# Side-chain choices in a minibinder for a DUF1330 protein

The target is a DUF1330 domain-containing protein from Gammaproteobacteria: MAVIMVSTLKVKDWDLLAEYRKGAGPIVRGHGGELLGRSNAPECLHGTPADSVVLFRFPSREAVDVWLNDPEYAKLKPLRDRAADITLLVIDAPAP

The starting design is a 64-residue minibinder: SLEDMSLEELAELAEAIALEISFFMKDIPRVIRRGRPKSGIKGTAKEIKELQREYEEVVKQILS

Here is the predicted structure of the unmutated complex.
Amino acid sequence: MAVIMVSTLKVKDWDLLAEYRKGAGPIVRGHGGELLGRSNAPECLHGTPADSVVLFRFPSREAVDVWLNDPEYAKLKPLRDRAADITLLVIDAPAP
Amino acid sequence: SLEDMSLEELAELAEAIALEISFFMKDIPRVIRRGRPKSGIKGTAKEIKELQREYEEVVKQILS
Repeated sequence: MAVIMVSTLKVKDWDLLAEYRKGAGPIVRGHGGELLGRSNAPECLHGTPADSVVLFRFPSREAVDVWLNDPEYAKLKPLRDRAADITLLVIDAPAP
Repeated sequence: SLEDMSLEELAELAEAIALEISFFMKDIPRVIRRGRPKSGIKGTAKEIKELQREYEEVVKQILS
């Protein structure tokens, strides 16, 4: 069953985030991640604002785990954590 | 590596990169028209530049 991964970010350093995403983007795509939307200027209508939001569809819940455990992605985690406080959430989605 | 990709895979990659650029480009009008914080624009500009370079590499591989 396809899933949607939602990432919300509280950005600490925009330059480091861009460097992280340069490396991470190809890896996410290589695991079947399909971009549904993203913004570095999301509109907060209520509650605590996020600095950046991204939504990817993955072909399965297992594909998300395979991506998260990819050794090439693991190399980027220290850069990710220096760049932002990140929350990753997954919900079910219909198949494409 | 781009050299290992089929033409169909390269076309799909080119489309994915173009879509990502299009989302980032929408941040600038949103900041201006809706008065959103400018802090993300610096990051967006850098990410667009890197995606444009990646797109050019894909095009070069298609034409090789």

The site spans a helical face of the target (W14 to R29), a strand (L35 to S39) and the loop after it (N40 to E43). Binder helix 1 lies along the strand and loop, while helix 2 covers the helical face. All structures and outcomes here are computed predictions, with no experimental test behind them. Each design is built on the best one so far, the incumbent, and compared with it.

## The helical face and the strand

E50->N improves predicted binding. Binder E50 forms a salt bridge with target K22, whereas asparagine rests against that lysine without pairing charges. The contacts don't explain why this is preferred, but N50 is carried forward.

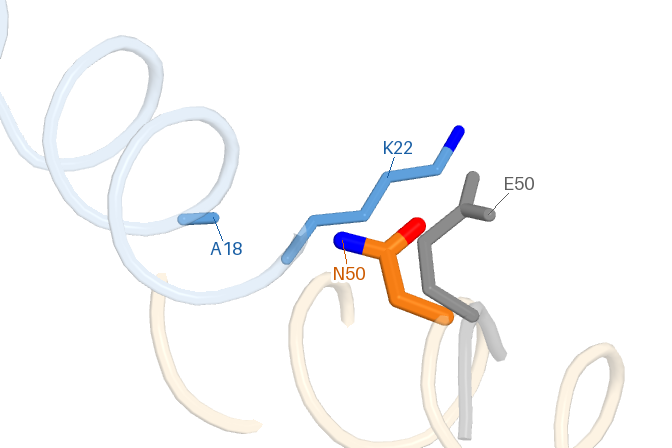
E50->N near target A18 and K22, with the old side chain gray, the new one orange and target residues blue. Each close-up shows one of several predicted models, with close polar atoms joined by dashes; the text counts only contacts that most of the models share.

With A16->K and F24->L, the design ranks far lower. In the incumbent, A16 grazes target R29 and F24 lies against target R38 and N40, but the variant has no reliable bound arrangement. A lysine near R29 could be repelled, though this pair cannot separate the two effects.

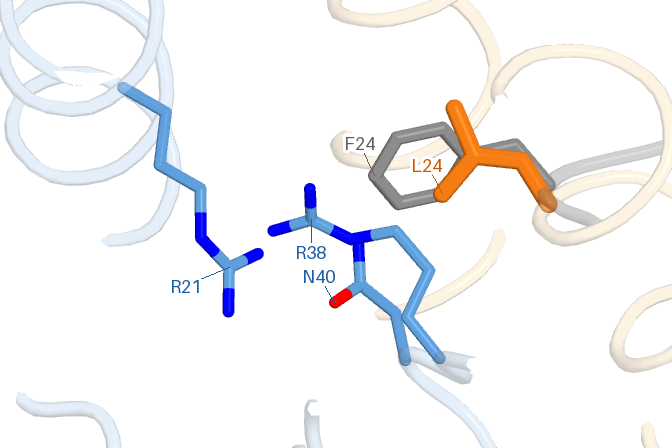
F24->L, overlaid on the incumbent's pose, near target R21, R38 and N40.

D27->I with V31->L gives a much poorer predicted binder, which cannot be placed with confidence. Binder D27 hydrogen-bonds to target S39 and the backbone of target N40, while V31 only brushes target A41. Isoleucine's side chain can make neither bond, so it is the likelier cause.

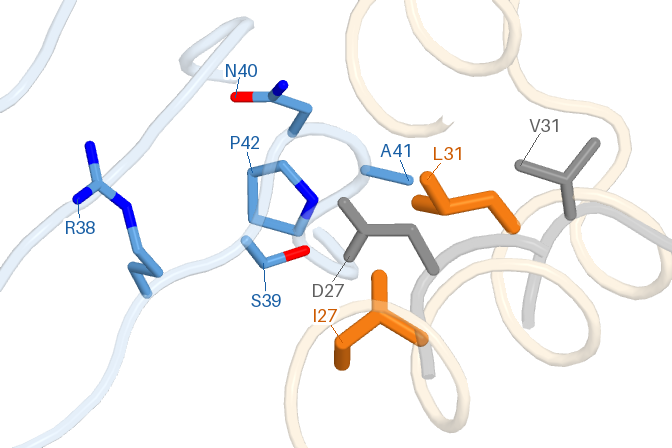
D27->I and V31->L, overlaid on the incumbent's pose, along target R38 to P42.

## Around target W14 and the loop

G40->N greatly improves predicted binding and joins the incumbent. Glycine hardly reaches the target, but asparagine leans on target W14 and hydrogen-bonds to the backbone of target N40. Binder R34 and R36 also gain contacts with target A41, while L13, F23 and D27 give up some packing. The new side chain probably helps by engaging the helical face and loop at once.

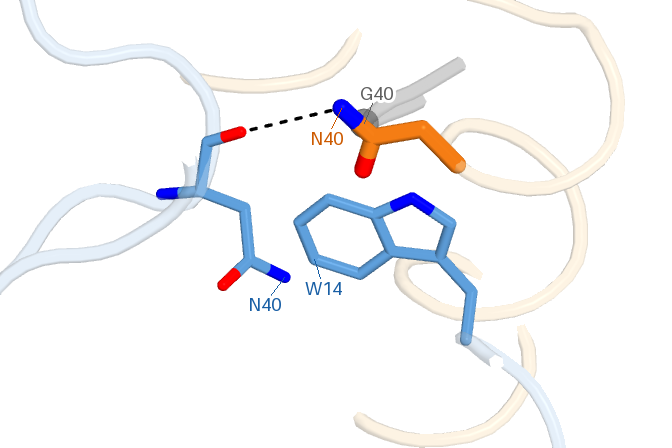
Binder G40->N beside target W14 and N40.

Combining R36->V with G43->N sharply reduces predicted binding. Valine still touches target A41 but lacks arginine's hydrogen bond to the target P42 backbone. Binder N43 now meets target W14, while binder N40 loses that contact and T44 loses its bond to target N40. A side chain at 43 may crowd its neighbours, although neither replacement is tested alone.

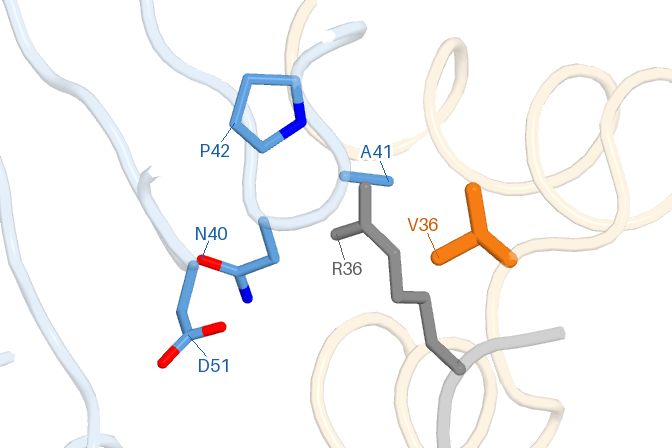
R36->V near target N40, A41, P42 and D51.

## The target's arginines

E20->Y plus N50->I underperforms heavily in silico, leaving no trustworthy pose. Binder E20 forms salt bridges with both target R29 and R38, which a bulky, neutral tyrosine cannot reproduce. Putting a nonpolar isoleucine beside target K22 may add to the cost.

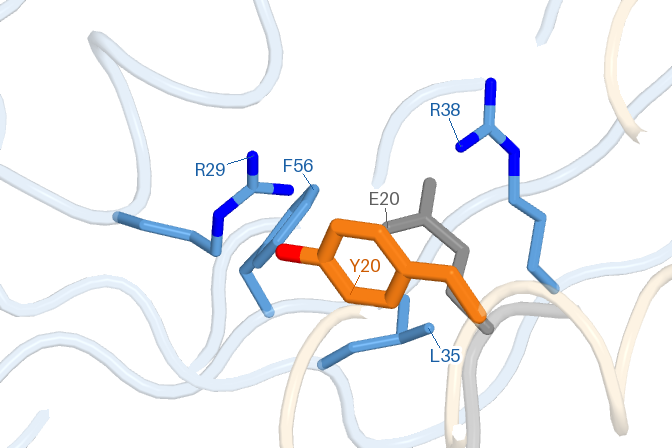
E20->Y among target R29, L35, R38 and F56.

The design carrying E47->R and N50->G ranks far lower, and its placement is uncertain. Binder E47 pairs with target R21 and hydrogen-bonds to target N40, so arginine here would plausibly bring like charges together. Glycine also removes the side chain facing target K22 and may weaken helix 2.

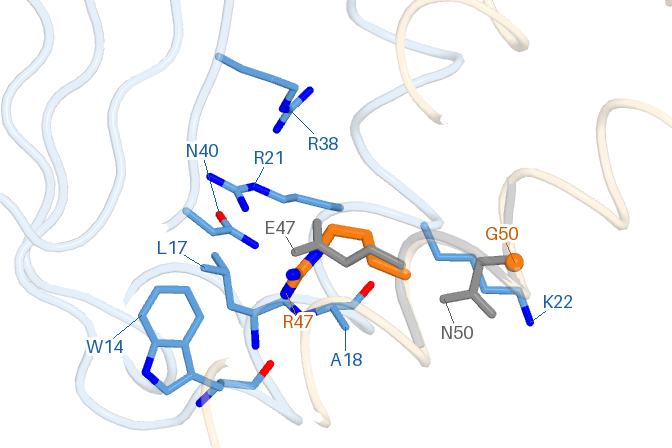
E47->R and N50->G, overlaid on the incumbent's pose, near target A18, R21, K22, R38 and N40.

E47->T leaves predicted binding essentially unchanged, and the incumbent stays. Threonine only skims target A18 and R21, giving up glutamate's salt bridge and hydrogen bond. Binder F24 gains contact with R21, which may compensate. Position 47 looks well connected, yet it apparently need not be acidic.

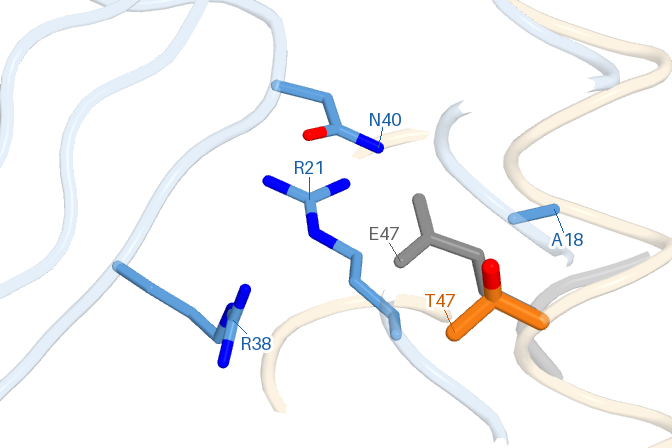
E47->T near target A18, R21, R38 and N40.

Together, R34->I and E47->N reduce predicted binding. Binder N47 hydrogen-bonds to target R21 and N40 but forms no salt bridge. Binder I34 sits against target A41, without arginine's bond to that backbone or its reach to target E43. Since position 47 tolerates threonine, losing R34 is the more probable cause.

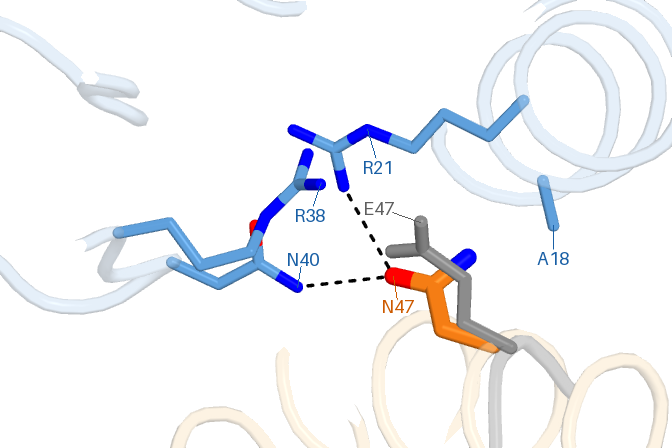
E47->N near target A18, R21, R38 and N40.

## The loop and the rim of the helical face

R36->K with binder S39->G makes a poorer predicted binder. Lysine keeps the charge but holds no lasting contact, where arginine reaches target A41 and P42. Binder position 39 scarcely meets target W14 either way, though glycine could loosen the helix.

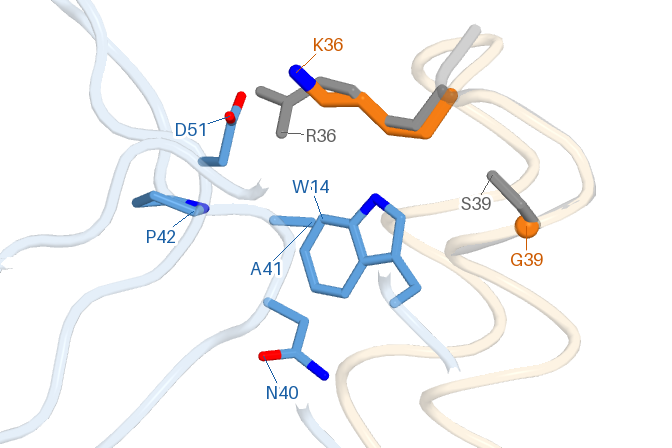
Binder R36->K and S39->G near target W14, N40, A41, P42 and D51.

Binder N40->M with K46->H ranks lower. Methionine contacts target W14, N40 and A41 but forfeits the backbone hydrogen bond, and binder R36 lets go of the target loop. Histidine trades lysine's salt bridge with target D15 for hydrogen bonds to D15 and E19. The added packing does not seem to repay these losses.

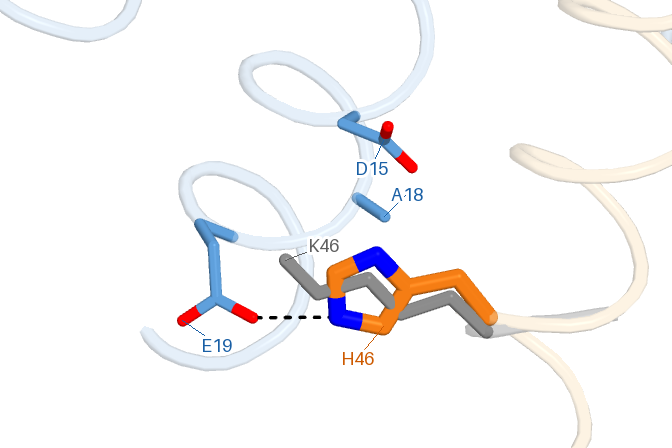
K46->H beside target D15, A18 and E19.

N50->E reduces predicted binding, even though it restores the salt bridge to target K22. This agrees with the opposite replacement earlier and shows that a modelled ion pair need not be a gain. One possible reason is that exposed charges are already well satisfied by water.

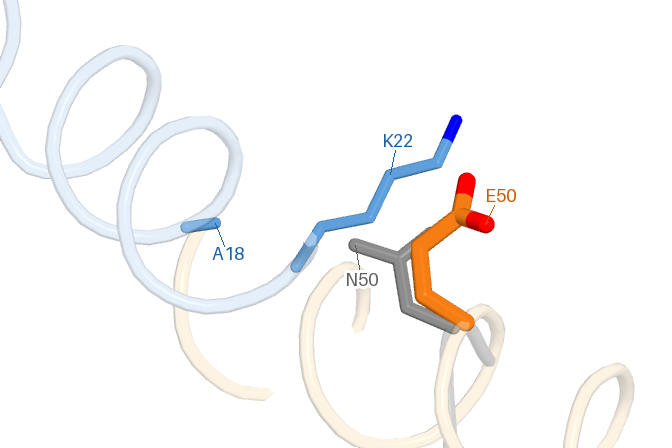
N50->E beside target A18 and K22.

With binder N40->Q, the design ranks about level, so asparagine stays. The longer amide keeps both the contact with target W14 and the bond to the target N40 backbone, although binder R36 loses its loop contacts. These interactions appear to matter more than exact side-chain length.

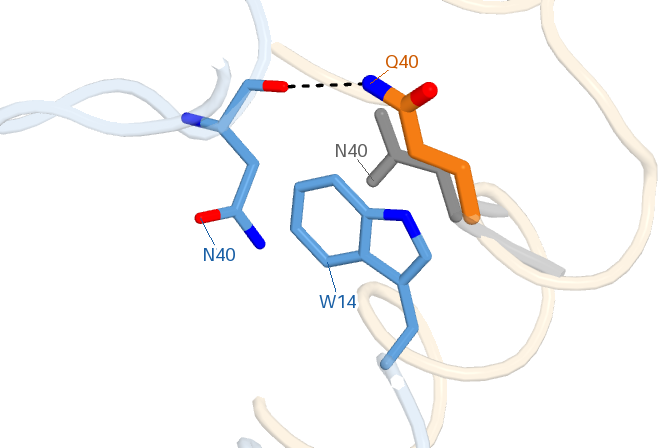
Binder N40->Q beside target W14 and N40.

## Where the strand meets the loop

R30->D yields a much poorer predicted binder. Binder R30 only lightly touches target S39 and A41, and aspartate just grazes A41, so direct contacts explain little. Reversing the charge one helical turn from binder D27 might disturb the local electrostatics or the helix itself.

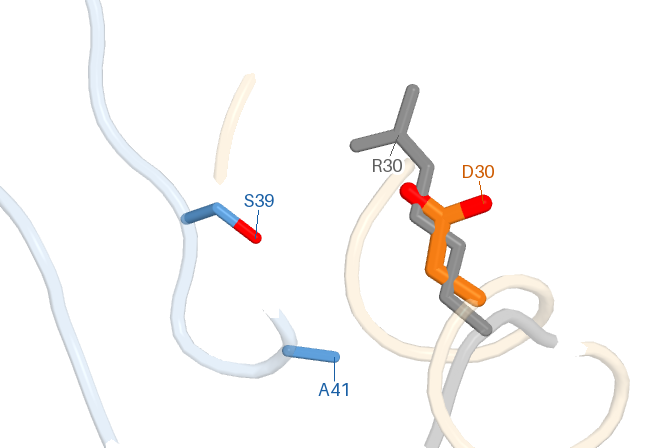
R30->D near target S39 and A41.

Pairing binder N40->D with N50->E greatly reduces predicted binding. E50 regains its salt bridge to target K22, but D40 makes no stable target contact. The drop exceeds that for N50->E alone, which implicates aspartate. Unlike asparagine, its charged side chain cannot donate a hydrogen bond, and the target backbone may need a donor here.

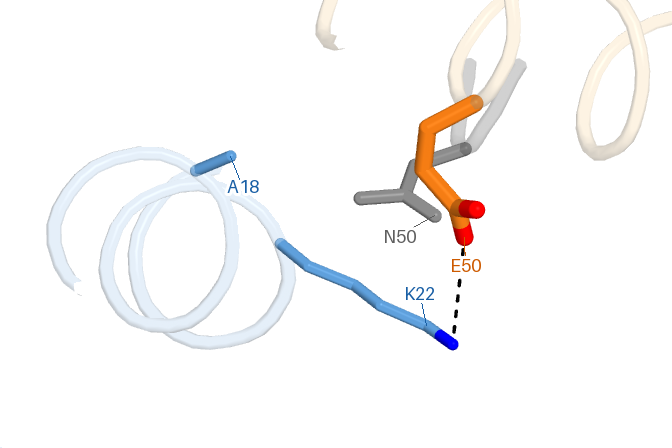
N50->E near target A18 and K22.

On its own, D27->V ranks far lower. Valine still fits against target S39 and N40 and adds A41, but aspartate's hydrogen bonds are gone. Covering those polar groups without giving them a partner is probably costly.

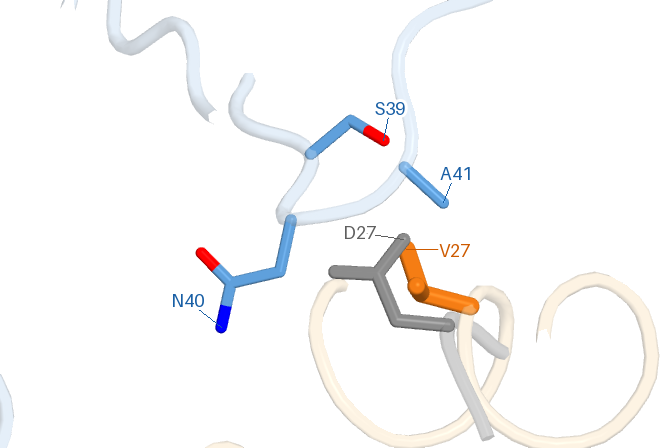
D27->V against target S39, N40 and A41.

F24->L with R36->L outperforms the incumbent in silico, and both are kept. Binder L24 stays on target R38 but leaves target N40, while binder L36 holds target A41 without the bond to P42. Binder E47 gains a salt bridge to target R38 and packing against R21, perhaps because the smaller residue at 24 makes room. Neither leucine can be credited alone, but their success points to A16->K as the trouble in the earlier F24->L design.

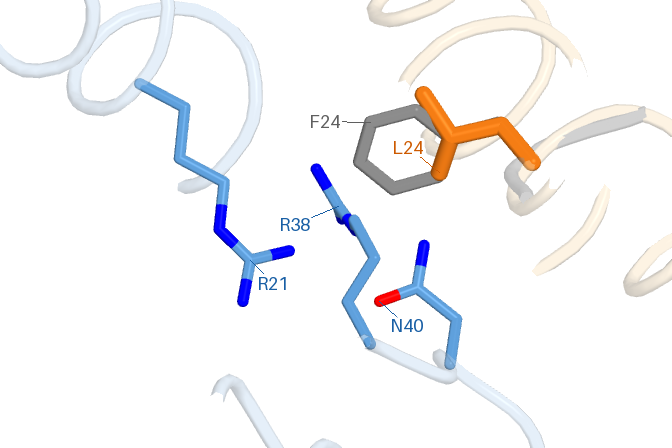
F24->L near target R21, R38 and N40.

Predicted binding is about unchanged by V31->A with binder N40->R, and the pair is not adopted. Alanine gives up valine's faint contact with the target loop. Arginine preserves the target W14 contact and the bond to the target N40 backbone, and adds a salt bridge to target D51 without net benefit to this design.

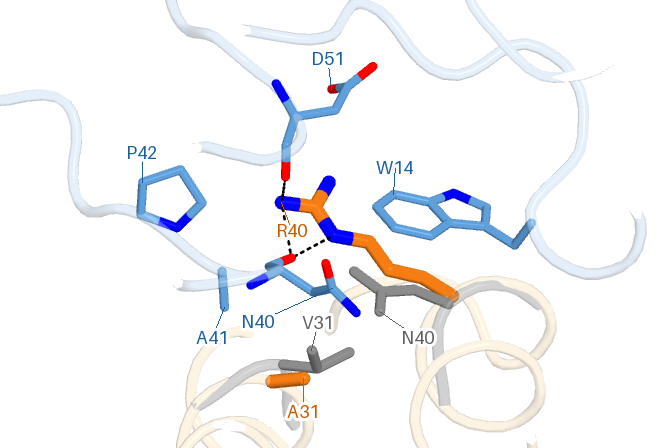
Binder N40->R and V31->A near target W14, N40, A41, P42 and D51.

## The interface as a whole

The best design carries F24->L, R36->L, G40->N and E50->N, and ranks far above the start with a confidently modelled interface: SLEDMSLEELAELAEAIALEISFLMKDIPRVIRRGLPKSNIKGTAKEIKNLQREYEEVVKQILS

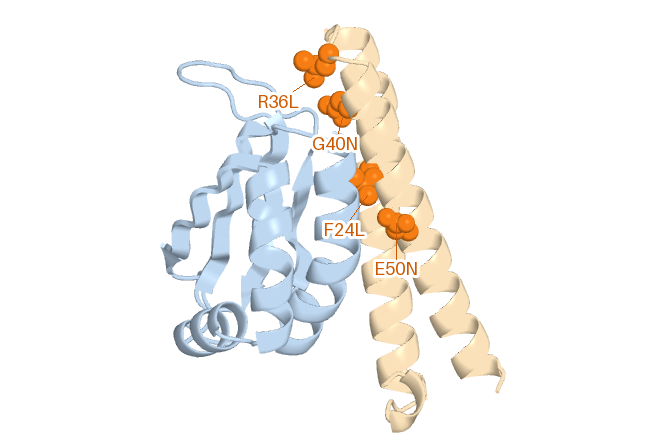
The whole complex, with the target pale blue, the binder pale orange and side chains that differ from the start as orange spheres.

The predictions favor a binder that hydrogen-bonds to the target where its strand becomes a loop. The clearest preferences are aspartate at binder position 27 and, at binder position 40, a hydrogen-bond donor that also reaches target W14. Asparagine and glutamine both serve there, as does arginine alongside V31->A. Binder R30 is worth keeping despite its sparse contacts, and asparagine is preferred to glutamate at 50.

Paired replacements give less direct support for binder E20 between target R29 and R38, R34 along the target loop, and leucines at 24 and 36. Binder F23 on the strand, T44 at target N40 and E54 at target R29 also carry the modelled interface but are never varied. Position 47 accepts glutamate or threonine.

The predictions disfavor nonpolar side chains at binder position 27, aspartate at 30, and glycine or aspartate at 40. More tentatively, they argue against positive charges at 16 or 47, which face the target's arginines, and against added bulk at 43.